# Antibody replacements at the surface of a bacterial nuclease-domain protein

The target is the bacterial Phage-Barnase-EndoU-ColicinE5/D-RelE like nuclease 2 domain-containing protein.

Target sequence (residues unprefixed): MDTVISVDGVPIRLTEERWFHIVENLDDMAGHYDDVLETVADPDLVLPGYRGSLIAVRNYGRKRYLFAIYRQVSCDDGFVITAYFDSKINRKRAIWKKT

Starting antibody Fv (heavy chain H: and light chain L:, each numbered sequentially): VH: EVQLVESGGGLVQPGGSLRLSCAASGFTLSSYQMHWVRQAPGKGLEWVASILSRYGLTSYADSVKGRFTISADTSKNTAYLQMNSLRAEDTAVYYCARISVKRSRRGRNYLVGLDYWGQGTLVTVSS VL: DIQMTQSPSSLSASVGDRVTITCRASQSINNNLAWYQQKPGKAPKLLIYSASNLQSGVPSRFSGSRSGTDFTLTISSLQPEDFATYYCQQYKGSPWTFGQGTKVEIK

Co-folded model of the target and the binder:
């Protein structure tokens, strides 16, 4: 299990059980464990997600953006829910952007 | 310039209640984690509670859970500490403080610690 | 909970002395450690963050270091204005625990 700090200063855990769940359901995520952590830690932008979750988005080139969906539970705890690649971003919905 | 000003301290009997305020200026309070830290007379520092008000996230020390509530009013740029069921051991100077997030050259976020503090407000719980 | 054991509780030193204060964390906190200075009647002031990074405006005679879970604040040449109580704090997670403090007295 590894932890990174979100743009809000909240520690976000990527647990082994969540990682297994991600790669079990999304074959193209295998090998991208560290990329998920980097996306939460150093996103290009953050979008609002479903039911209060947050979406960290990072450009990985060739029209591939990594979307890491996470939840902040308290000021000192959060966790990655899931992650996937997509080519489309609604940048107008961003609540945080890298300058 | 960044300033934090606490108010609302005073003398209160055991079992009583008091609300502390932390007025922030020079920054938007909802963009930072805000903390209350207390110091009993002649003693060390003790963390009490924290809030990230943009998301409604809070954390409490075990010694105050169920008795204290941290909150914020973003329209007034002010954090609050509601203290109920006060005890003699709650006697302390109460500071509010801000924690900052910085980015490393490699792009990772990291915490800076409590980089700004208010002057403190004294709470005395005594018969 | 992460306990911070700070030593010594107090010390006396002369102007110009090298002063070393230590904190030990009960478990790994990586570099999530800050040092604060508190003068009588005043709020604490951040000196060092991330174990070794000097806060802006803090004199270069202050430095911090880490070896595993052992953290050190060093004042290379003690000055009269350094009379104060010093605290370490871990900020890896709540509760955000402080060491008990080290009172530095100038002879």

All structures and binding effects described here are computed predictions, and none has been measured.

## The heavy-chain loops and CDR-L3

Problem: What does the replacement H:L111V do in CDR-H3?

Solution: Predicted affinity is about the same, so the starting design remains the template. H:Leu111 rests against target Gly9, and valine touches both Gly9 and Ile5, while H:Asn109 loses its packing against Ser6. Either aliphatic side chain seems to fit.

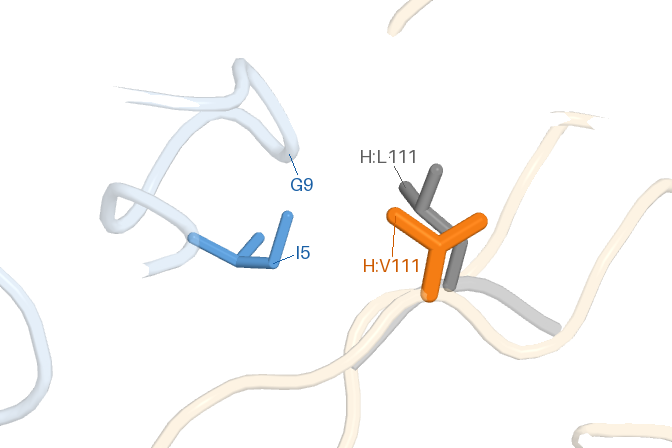
H:L111V beside Ile5 and Gly9, with the old side chain gray, the new one orange and target residues blue. These views use one predicted model apiece and draw its polar contacts as dashes; only those that persist from model to model count as bonds in the text.

Problem: How does H:L52S in CDR-H2 affect binding?

Solution: It is predicted to weaken binding greatly and is dropped. H:Leu52 lies against Asp8, whereas the serine candidate cannot be placed reliably, leaving its contacts unknown. A small polar side chain probably cannot fill the space that leucine occupies.

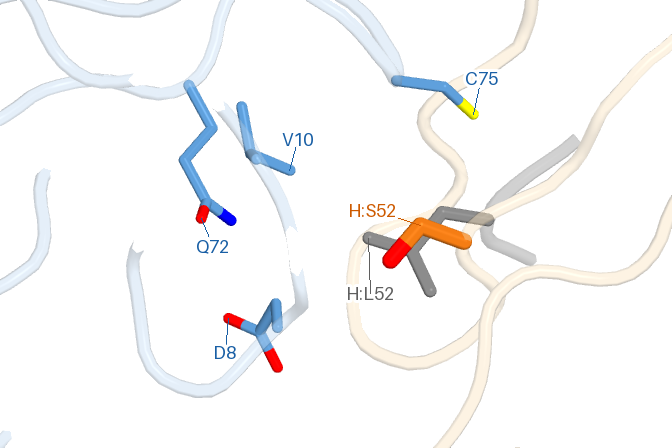
H:L52S with target Asp8, Val10, Gln72 and Cys75.

Problem: What happens when H:G107N adds an amide side chain to CDR-H3?

Solution: Predicted binding hardly changes, and the template stays. Glycine only grazes Ala41 and Asp42. Asparagine settles against Asp42 and H:Leu57 gains contact with Val73, but H:Asn109 no longer packs against Ser6. These shifts may offset one another.

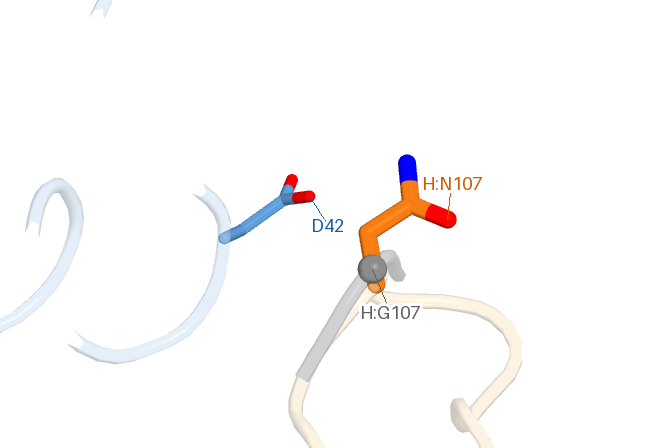
H:G107N beside target Asp42.

Problem: Does L:K92V in CDR-L3 make a difference?

Solution: Predicted affinity is essentially level, so lysine stays. L:Lys92 has no lasting contact with the target, and valine merely brushes Pro11 and Asp76. The position seems too peripheral for its charge to count.

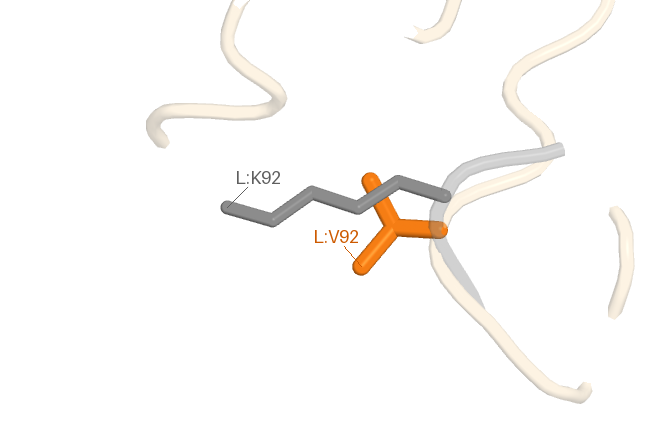
L:K92V, with no target residue near enough to draw.

Problem: How does a flexible, nonpolar side chain fare in H:G107M?

Solution: This candidate roughly matches the template in predicted affinity and is not adopted. Like asparagine, methionine turns glycine's faint touch on Asp42 into packing, while the packing between H:Asn109 and Ser6 disappears. Simply reaching Asp42 appears to bring no net benefit.

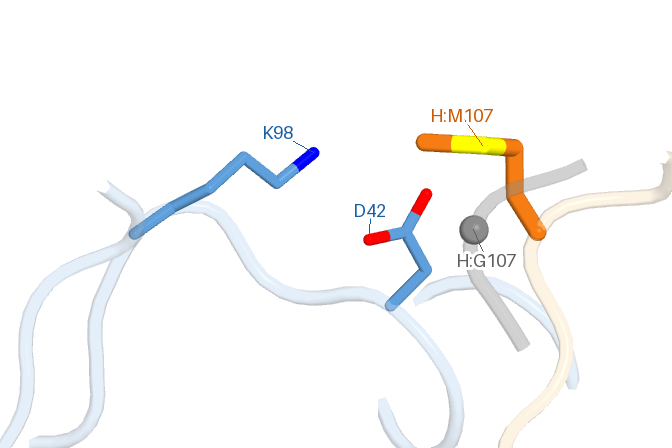
H:G107M with target Asp42 and Lys98.

Problem: What follows when H:R106S removes a charge from CDR-H3?

Solution: Binding is predicted to stay much the same, and the template is unchanged. Arginine only skims Asp42, and serine has no steady partner. H:Asn109 again loses its packing against Ser6. Although near an acidic residue, this arginine forms no salt bridge, which may explain why it is dispensable.

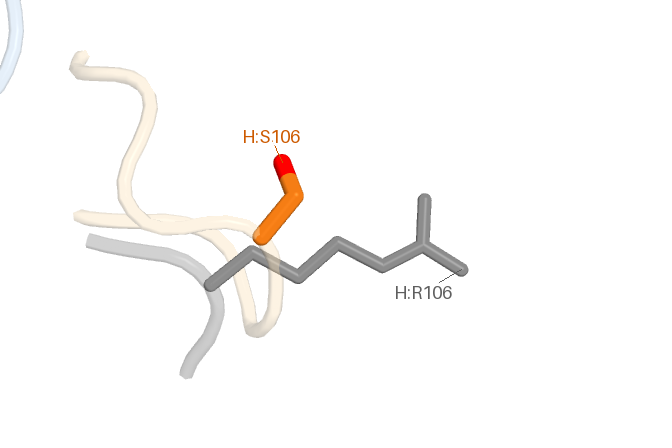
H:R106S, with no target residue within drawing distance.

Problem: What does adding a charge through H:Q33R do in CDR-H1?

Solution: Predicted affinity barely moves, so glutamine is retained. H:Gln33 hydrogen-bonds to the backbones of Gly9 and Cys75. Arginine keeps the Cys75 bond, leans on that residue and forms a salt bridge with Asp76, but gives up the Gly9 bond. The exchange appears roughly even.

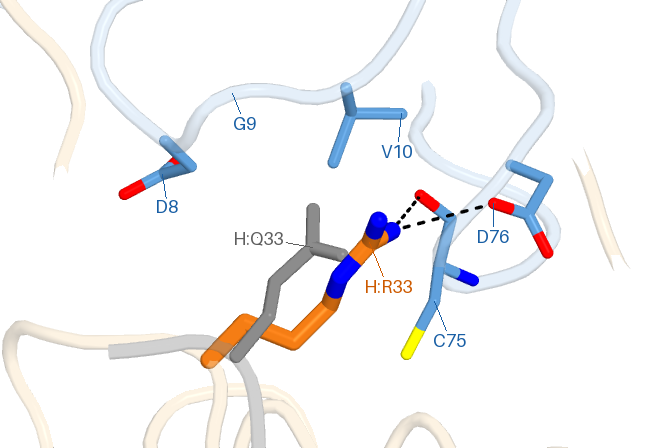
H:Q33R among target Asp8, Gly9, Val10, Cys75 and Asp76.

## Around target Ile5, Ala41 and Cys75

Problem: How do H:N109I in CDR-H3 and L:S94G in CDR-L3 behave together?

Solution: The pair is predicted to strengthen binding, and this candidate becomes the template. H:Asn109 lies against Ile5 and Ser6 and hydrogen-bonds to their backbones and that of Ala41. Isoleucine instead nestles against Ile5 and Val7, with a backbone-to-backbone hydrogen bond to Ala41. On the light chain, the backbone hydrogen bond from L:Ser94 to Asp76 fades to a faint touch with glycine.

Elsewhere, H:Ser59 gains hydrogen bonds to Ser74 and the Cys75 backbone, and H:Leu111 reaches Ile5. A hydrophobic side chain plausibly suits the Ile5 and Val7 patch, but neither replacement is tested alone, so neither can claim the credit.

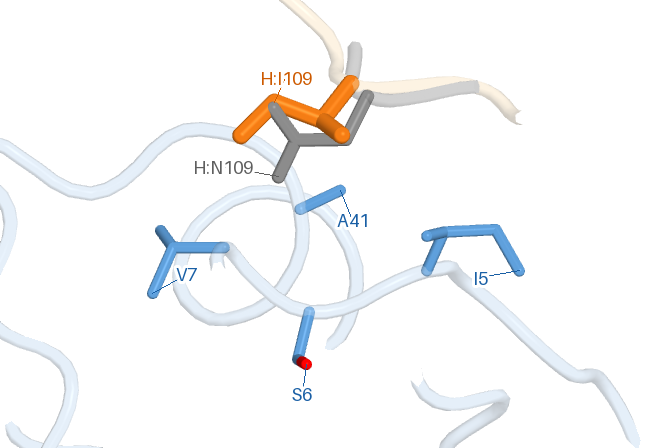
H:N109I with target Ile5, Ser6, Val7 and Ala41.

Problem: What is the effect of H:R108L, one position away in CDR-H3?

Solution: Predicted affinity is lower, and arginine stays. In the template, H:Arg108 forms a salt bridge with Glu38 and rests on Ala41, both helical residues. Leucine cannot pair with the acid and scarcely reaches Ala41. H:Ser59 also loses its Ser74 bond, while the L:Gly94 backbone gains one to Asp76. The missing charge pair is the likeliest cause.

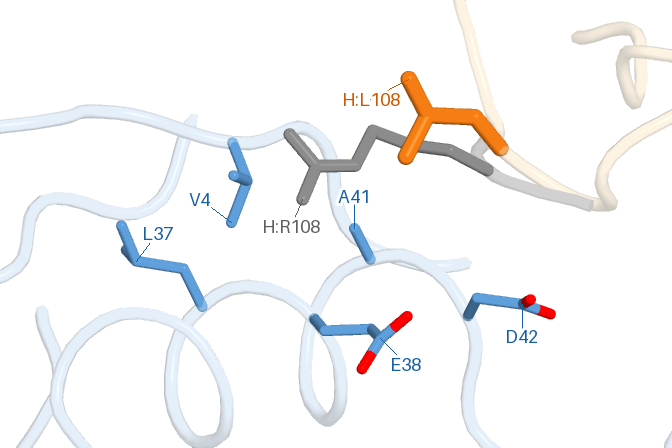
H:R108L with target Val4, Leu37, Glu38, Ala41 and Asp42.

Problem: What happens when H:S50G removes a side chain from CDR-H2?

Solution: Predicted affinity is higher, and glycine joins the template. Serine sits against Cys75, which glycine hardly touches. H:Tyr55 loses its hydrogen bond to Asp8, and H:Ser59 loses those to Ser74 and the Cys75 backbone. These losses do not explain the gain, though extra room or backbone freedom might.

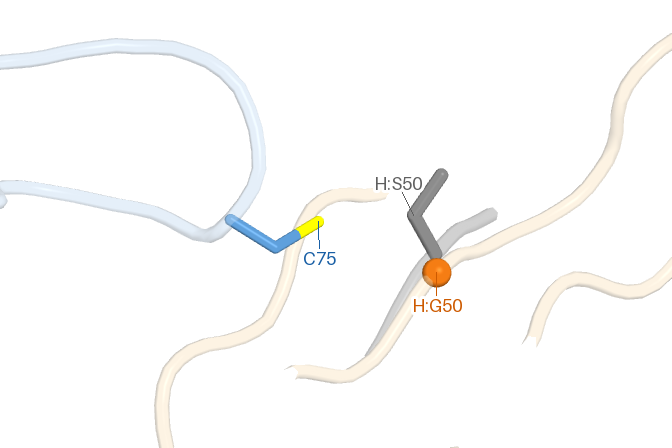
H:S50G beside target Cys75.

Problem: How does the polar ring introduced by H:L111H fare in CDR-H3?

Solution: It is predicted to weaken binding, so leucine remains. Both side chains lie against Ile5 and Gly9, and histidine adds a hydrogen bond to the Gly9 backbone. Given that valine is tolerated in the starting design, the site seems to prefer aliphatic groups. The new bond may not repay the cost of stripping water from histidine.

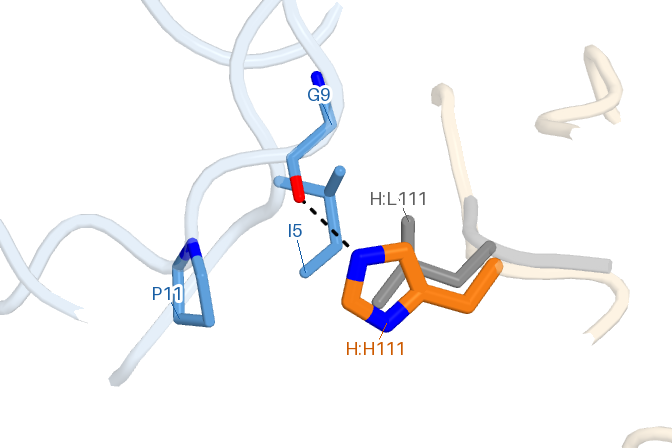
H:L111H with target Ile5, Gly9 and Pro11.

## Along CDR-H3 and CDR-H2

Problem: What does constraining the CDR-H3 backbone with H:G107P do?

Solution: The candidate has lower predicted affinity and is set aside. Proline packs against Asp42, which glycine only grazes, but H:Arg108 loses its Glu38 salt bridge and H:Ile109 its packing against Ile5 and Ser6. Asparagine and methionine are tolerated in the earlier template, suggesting that proline's rigidity displaces its neighbours.

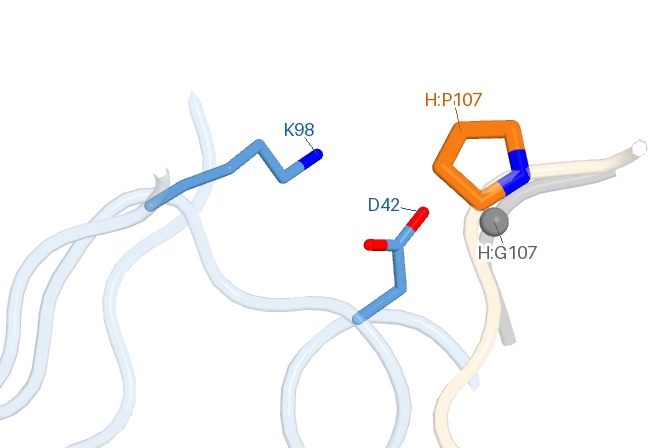
H:G107P near target Asp42 and Lys98.

Problem: What comes of combining H:L57V in CDR-H2 with H:G107H in CDR-H3?

Solution: Predicted affinity is much lower, and neither is kept. H:Leu57 spans Gln72 and Ser74, whereas the shorter valine reaches only Ser74. Histidine makes firmer contact with Asp42 than glycine does. H:Ser59 loses the hydrogen bond to Asp76 that it has in this template, while H:His35 gains contact with Cys75 and H:Tyr55 bonds to Asp8 again. Losing the Gln72 contact is a plausible cause, but the two replacements cannot be separated.

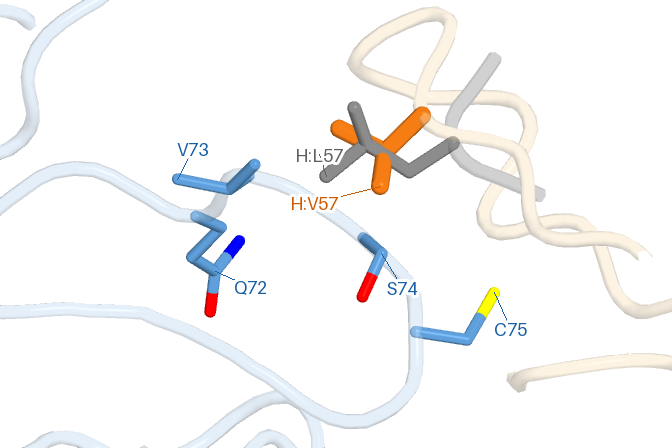
H:L57V with target Gln72, Val73, Ser74 and Cys75.

Problem: How does binding respond to H:Y110M in CDR-H3?

Solution: The replacement is predicted to strengthen binding and is carried into the template. Tyrosine and methionine both merely brush Ile5, so the contacts offer no explanation. A slimmer, more flexible side chain might help the loop settle between H:Ile109 and H:Leu111.

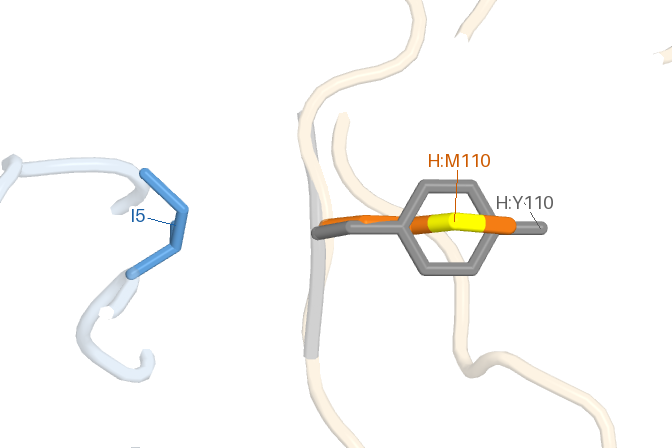
H:Y110M beside target Ile5.

Problem: What does a large aromatic ring, introduced by H:T58W, do in CDR-H2?

Solution: Predicted affinity falls, so threonine stays. Both residues make only glancing contact with Ser74 and Cys75, and H:Tyr55 regains its Asp8 hydrogen bond. The contacts leave the decline unexplained, although tryptophan's bulk may strain the loop.

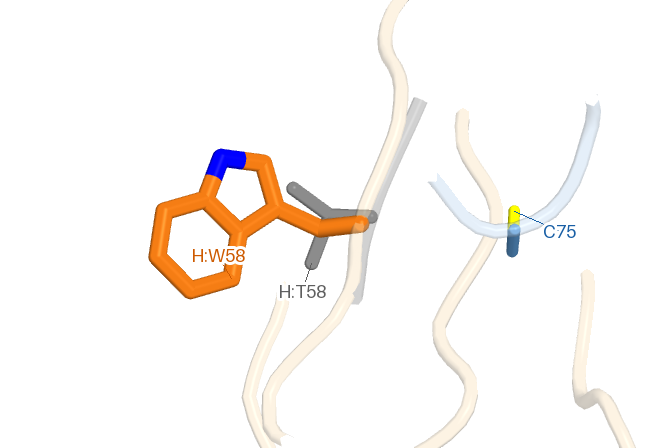
H:T58W near target Cys75.

Problem: How do H:I51M and H:Y55M act together in CDR-H2?

Solution: They are predicted to weaken binding, and the template stands. H:Met51, like isoleucine, scarcely meets Cys75, and H:Met55 keeps tyrosine's packing against Asp8 and Leu54. H:Leu57 gains contact with Cys75, but H:Gln33 loses the template's hydrogen bond to the Asp8 backbone. That loss or a change in loop shape could matter, and neither replacement can be singled out.

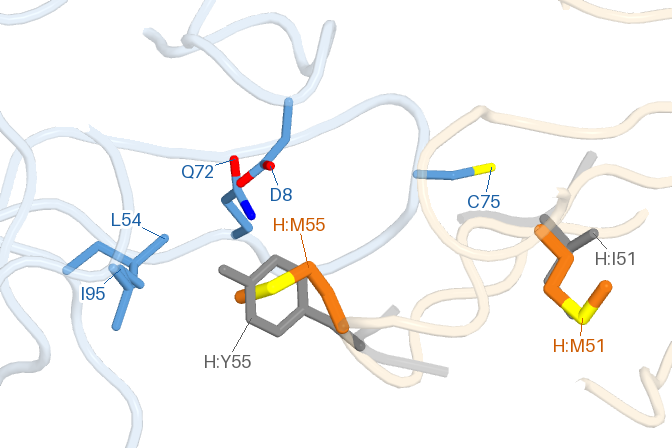
H:Y55M and H:I51M with target Asp8, Leu54, Gln72, Cys75 and Ile95.

## The whole interface

The best design overall carries H:S50G, H:N109I, H:Y110M and L:S94G. Its predicted affinity is far higher than that of the starting design, and its interface is modelled with confidence.

Final sequence: VH: EVQLVESGGGLVQPGGSLRLSCAASGFTLSSYQMHWVRQAPGKGLEWVAGILSRYGLTSYADSVKGRFTISADTSKNTAYLQMNSLRAEDTAVYYCARISVKRSRRGRIMLVGLDYWGQGTLVTVSS VL: DIQMTQSPSSLSASVGDRVTITCRASQSINNNLAWYQQKPGKAPKLLIYSASNLQSGVPSRFSGSRSGTDFTLTISSLQPEDFATYYCQQYKGGPWTFGQGTKVEIK

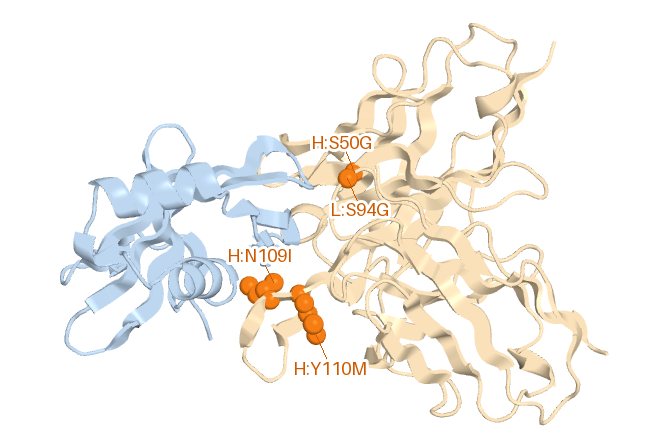
The final complex, with the target pale blue, the binder pale orange and side chains that differ from the start as orange spheres.

In CDR-H3, the predictions favor aliphatic packing flanked by charge pairs. H:Ile109 covers Ile5, Ser6 and Val7, and H:Leu111 meets Ile5 and Gly9. H:Arg108 supplies a positive charge for Glu38. H:Arg103 pairs with Asp42, though it also lies near the like-charged Lys98 and is never varied.

In CDR-H1 and CDR-H2, they favor leucine's bulk at H:Leu52, against Asp8 and Cys75, and glycine over serine at H:Gly50. The reach of H:Leu57 to Gln72 and the ring of H:Tyr55 against Asp8 and Leu54 also seem worth keeping, though that evidence comes from paired replacements. Polar contacts complete the site: H:Gln33 bonds to the target backbone, H:Arg54 pairs with Asp8, and H:Ser59 bonds to Asp76.

The predictions disfavor shrinking H:Leu52 to serine, exchanging H:Arg108 for leucine, and placing proline at H:Gly107, histidine at H:Leu111 or tryptophan at H:Thr58. They favor side chains whose shape and chemistry suit the surface, since an added hydrogen bond or salt bridge alone does not ensure higher predicted affinity.